Side-chain replacements in an antibody Fv designed against ApaG

The target was the Co2+/Mg2+ efflux protein ApaG from Alteromonadaceae: MQTTSDIVIEVNTQFIGQHTGDNVIRYAFTYHITMTNIGLEPLQLRNRYWLITDGNGDTQEVSGAGVVGEEPVIAPDESFEYRSGAVLDTPVGTMQGHYEFEFKDGTLFKAPINVFSLAVANALN

The starting Fv, numbered sequentially along each chain, was: VH: DVQLQESGPGLVKPSQSLSLTCTVTGYSITSGYAWNWIRQFPGNELEWMGYIKYNGDTYYNPSLKSRISITRDTSKNQFFLQLNPVTTEDTATYYCARWNIYSYNRDYWGQGTLVTVSA VL: DIKMTQSPSLMSASPGEKVTMTCSASSSVHDIYWYQQKPRSSPKPWIYLIFVLVSGVPARFSGSGSGTSYSLTISSMEAEDAATYYCQQLHNFPLTFGAGTKLEIK

All structures and outcomes below were predicted by computation, and none was tested experimentally.

(1) Replacing VH Tyr104 with Ser gave much lower predicted affinity, so the starting design remained the template, the best design so far. This CDR-H3 tyrosine had rested against ApaG Ser84 and hydrogen-bonded to the Gly85 backbone. The mutant could not be placed reliably on the target; serine probably lacked the reach and bulk to substitute.

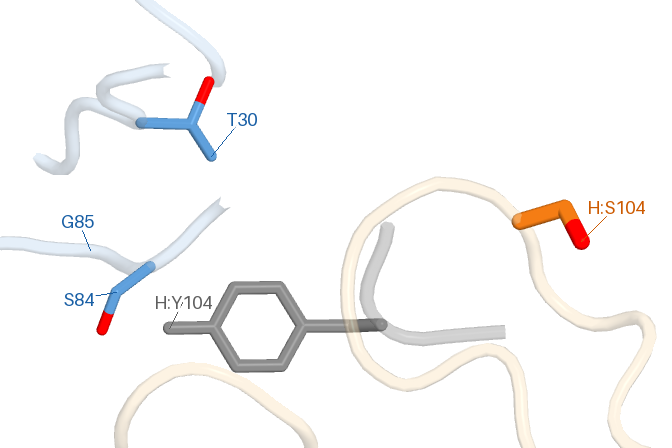
VH Tyr104 to Ser, laid onto the template's pose near ApaG Thr30, Ser84 and Gly85, with the old side chain gray, the new one orange and target residues blue. These views use one predicted model apiece and draw its polar contacts as dashes; some don't hold up in repeat predictions, and the text doesn't count them.

(2) VL Leu95 to Phe, in CDR-L3, raised predicted affinity and became the template. Leucine had made no consistent contact, whereas phenylalanine lay against Val68 and Gly69 in an ApaG loop, suggesting that the larger ring bridged a gap. Nearby, VL Asn92 took over from VL His91 in hydrogen-bonding to the ApaG Ser63 backbone and released that of Ala65.

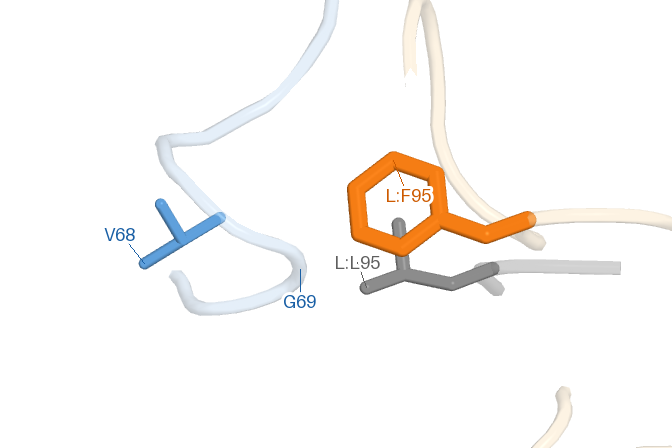
VL Leu95 to Phe beside ApaG Val68 and Gly69.

(3) With VL Leu49 changed to Val, predicted affinity fell sharply, and the template was kept. The CDR-L2 leucine had covered Ala28, Gly85 and Val87 on the ApaG strands. No dependable binding arrangement emerged for valine, which was perhaps too short to reach this patch of small, nonpolar residues.

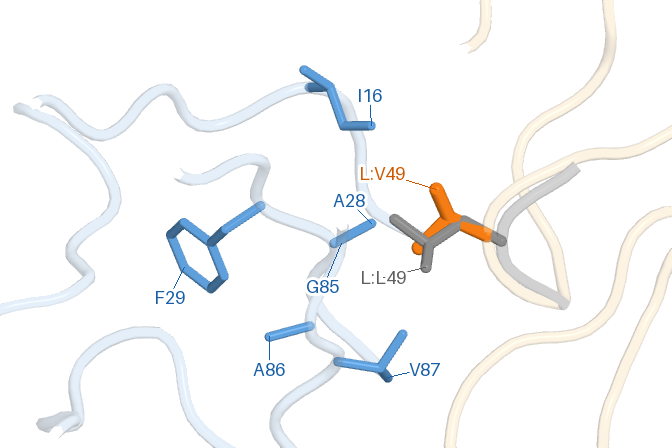
VL Leu49 to Val with ApaG Ile16, Ala28, Phe29, Gly85, Ala86 and Val87.

(4) The mutant VL Phe93 to Glu had far lower predicted affinity and was discarded. The CDR-L3 ring had lain on ApaG Gly69, and without it the modelled complex was uncertain. Glutamate presumably both removed a flat packing surface and brought negative charge close to ApaG Glu70.

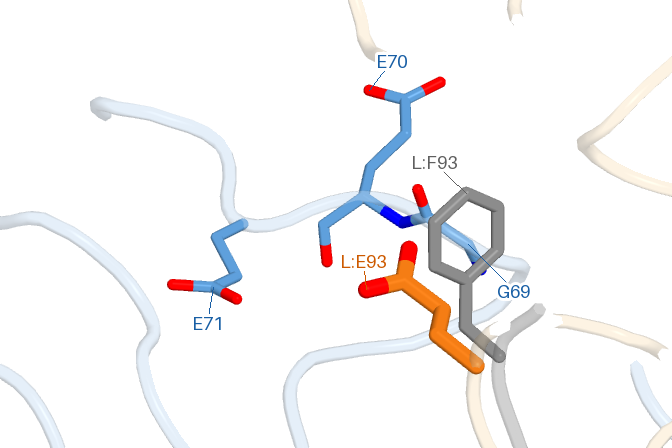
VL Phe93 to Glu near ApaG Gly69, Glu70 and Glu71.

(5) VH Lys53 to Gln, in CDR-H2, also lowered predicted affinity greatly and was not retained. Lysine had packed against ApaG Glu70 and formed a salt bridge with it. The mutant had no well-defined placement, consistent with a neutral amide being a poor substitute for that charge pair.

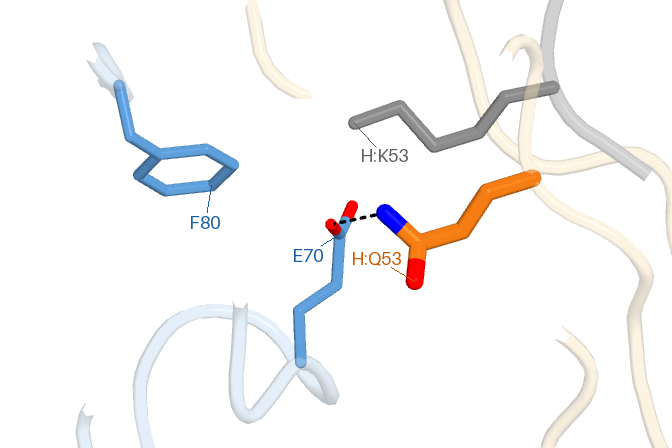
VH Lys53 to Gln with ApaG Glu70 and Phe80.

(6) Changing VH Tyr104 to Phe lowered predicted affinity, leaving the template unchanged. Tyrosine had both touched ApaG Gly85 and hydrogen-bonded to its backbone; phenylalanine packed against Thr30 and Ser84 instead. The hydroxyl therefore seemed to matter, although the collapse seen with serine suggested that it helped only on a sufficiently long side chain.

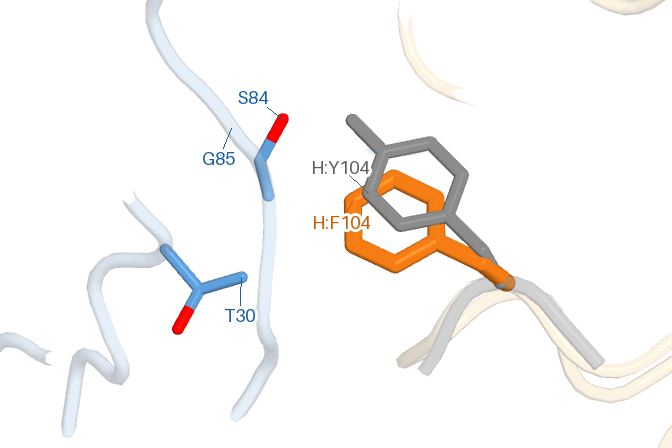
VH Tyr104 to Phe beside ApaG Thr30, Ser84 and Gly85.

(7) For VH Tyr102 to Glu, predicted affinity was lower, and the replacement was dropped. The CDR-H3 tyrosine had packed against ApaG Glu81 and Tyr82, but glutamate only grazed Arg83, and VL Ile50 also lost contact with ApaG Val87. The nearby arginine apparently could not compensate for the lost aromatic packing.

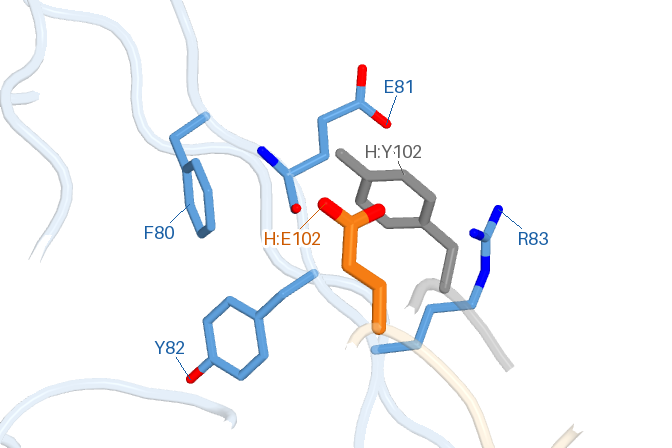
VH Tyr102 to Glu alongside ApaG Phe80, Glu81, Tyr82 and Arg83.

(8) The framework replacement VL Tyr48 to Gly led to much lower predicted affinity and was rejected. Tyrosine had only brushed ApaG Ile16, too little to explain why the mutant could not be positioned with confidence. The ring may have supported the adjoining CDR-L2, which a flexible glycine could not do.

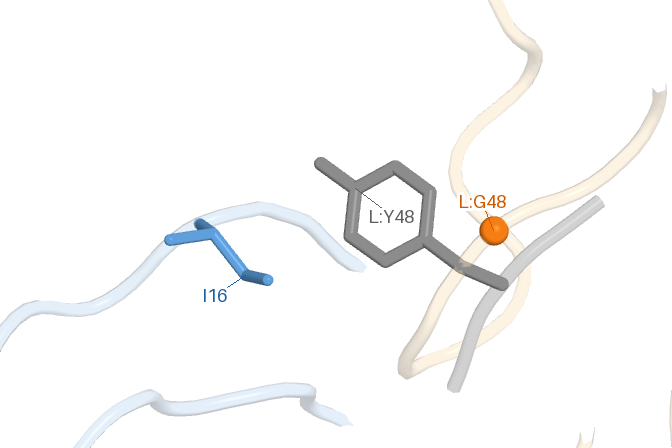
VL Tyr48 to Gly, laid onto the template's pose near ApaG Ile16.

(9) Replacing VL Phe51 with Ile gave higher predicted affinity, and this mutant became the template. The CDR-L2 isoleucine kept contact with ApaG His19, Arg26, Ala28 and Val87 but gave up Gln18 and Tyr27. Elsewhere, VL Lys18 gained a salt bridge to ApaG Asp22, while VL His91 left ApaG Val62 and recovered the Ser63 backbone bond from VL Asn92. The more compact side chain may have let VL settle better, though the contacts did not establish a single cause.

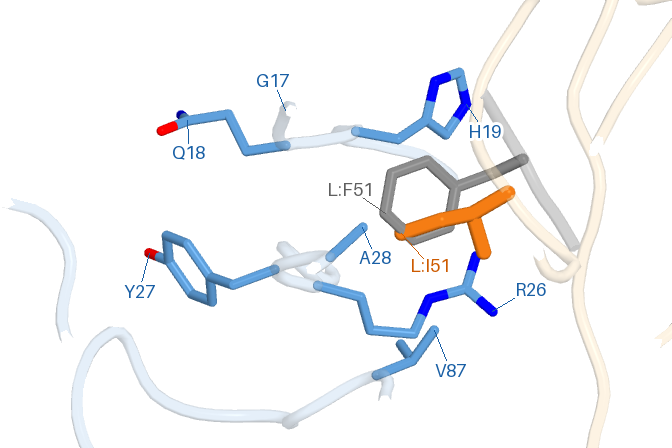
VL Phe51 to Ile among ApaG Gly17, Gln18, His19, Arg26, Tyr27, Ala28 and Val87.

(10) VH Tyr59 to Asn, in CDR-H2, raised predicted affinity and was carried into the template. Tyrosine had rested on ApaG Glu70, whereas asparagine hydrogen-bonded to the Gly69 backbone. VH Tyr102 gained a hydrogen bond to ApaG Glu70, and the VL Lys18 salt bridge disappeared. Removing the bulky ring possibly allowed a better fit around the acidic loop.

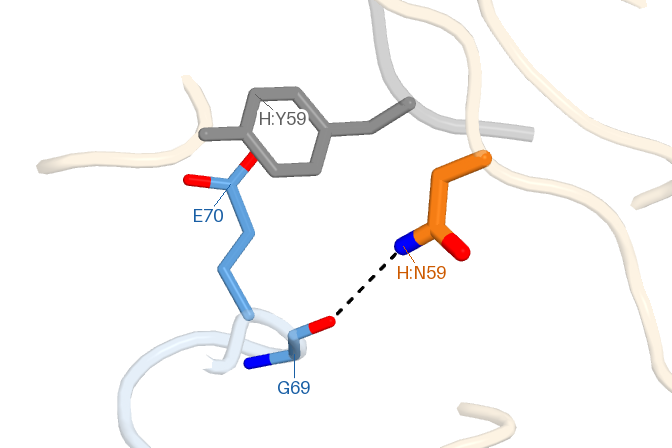
VH Tyr59 to Asn beside ApaG Gly69 and Glu70.

(11) When VH Tyr104 was replaced with Gln, predicted affinity was lower, so the template stood. Glutamine merely skimmed ApaG Arg83, Ser84 and Gly85, losing tyrosine's packing and backbone hydrogen bond. VH Tyr102 also lost its contacts with ApaG Val68, Glu70 and Phe80. New contacts from VL Lys18 to ApaG Asp22, and from VL Leu53 and Phe61 to ApaG His19, apparently did not offset these losses.

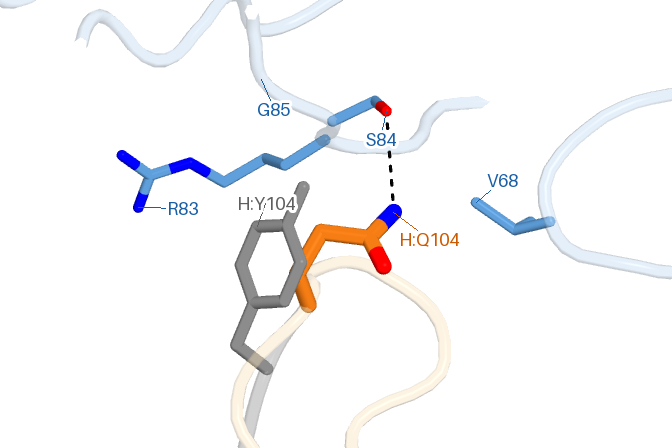
VH Tyr104 to Gln near ApaG Val68, Arg83, Ser84 and Gly85.

(12) VH Tyr104 to Val likewise gave lower predicted affinity and was set aside. Valine held no lasting contact in place of those with ApaG Ser84 and Gly85. VH Tyr102 again lost ApaG Glu70 and Phe80, while the VL Lys18 salt bridge returned. Together, the replacements at VH 104 suggested a need for both ring and hydroxyl, perhaps partly to steady CDR-H3.

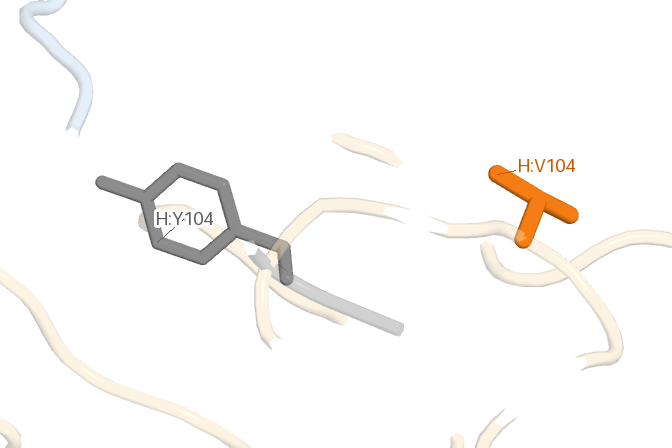
VH Tyr104 to Val, with the template laid onto the mutant's pose and no target residue close enough to be drawn.

(13) Changing VH Asn59 to Asp lowered predicted affinity, and asparagine was retained. The hydrogen bond to the ApaG Gly69 backbone vanished, with no steady contact in its place. Aspartate has nearly the same shape, but its negative charge was probably unwelcome near ApaG Glu70.

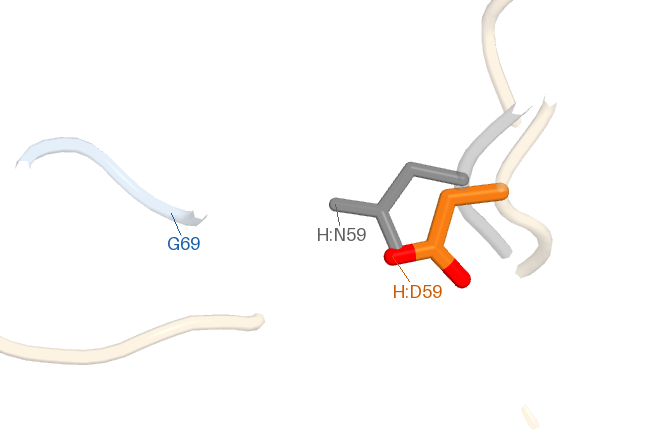
VH Asn59 to Asp near ApaG Gly69.

(14) VH Asn59 to Ser left predicted affinity about the same, and the template was not changed. Serine also lacked the bond to ApaG Gly69 and made no persistent target contact. That bond thus appeared dispensable: small size and neutrality better explained why asparagine and serine fared better than tyrosine or aspartate.

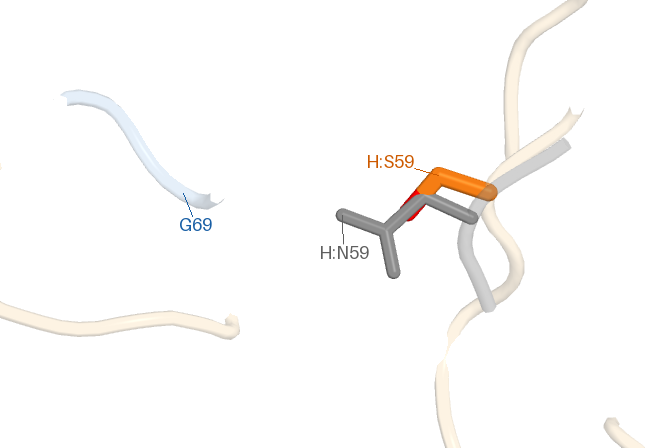
VH Asn59 to Ser near ApaG Gly69.

The best design combined VL Leu95 to Phe, VL Phe51 to Ile and VH Tyr59 to Asn. It had a confidently modelled interface and much higher predicted affinity than the starting Fv. Its sequence was: VH: DVQLQESGPGLVKPSQSLSLTCTVTGYSITSGYAWNWIRQFPGNELEWMGYIKYNGDTNYNPSLKSRISITRDTSKNQFFLQLNPVTTEDTATYYCARWNIYSYNRDYWGQGTLVTVSA VL: DIKMTQSPSLMSASPGEKVTMTCSASSSVHDIYWYQQKPRSSPKPWIYLIIVLVSGVPARFSGSGSGTSYSLTISSMEAEDAATYYCQQLHNFPFTFGAGTKLEIK

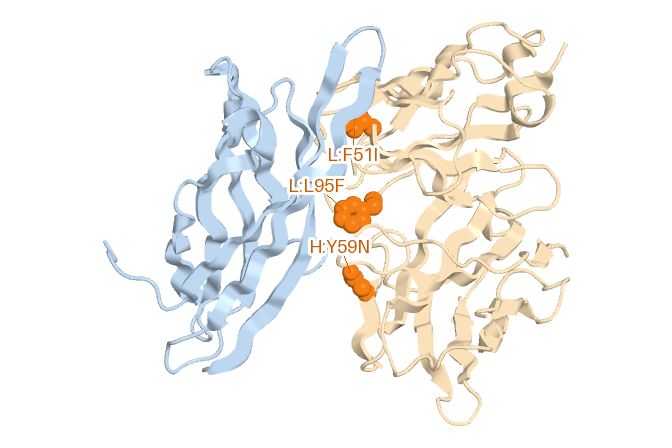
The whole final complex, with ApaG pale blue, the Fv pale orange and the side chains that differ from the start as orange spheres.

At the ApaG loop from Val68 to Glu70, the predictions favored aromatic rings at VL 93 and 95, a positive lysine at VH 53, and a small, neutral residue at VH 59. Along the ApaG strand from Phe80 to Gly85, they favored tyrosine at VH 102 for packing and at VH 104 for both packing and a backbone hydrogen bond. Around ApaG Ala28 and Val87, they favored fitted aliphatic side chains, leucine at VL 49 and isoleucine at VL 51, with the neighboring VL Tyr48 preserved. VL His91 and Asn92 also hydrogen-bonded to ApaG Arg48 in the final model, although neither was varied. The changes to avoid, on these predictions, were acidic residues at VH 59, VH 102 or VL 93, loss of the charge at VH 53, and shorter side chains at VH 104, VL 48 or VL 49.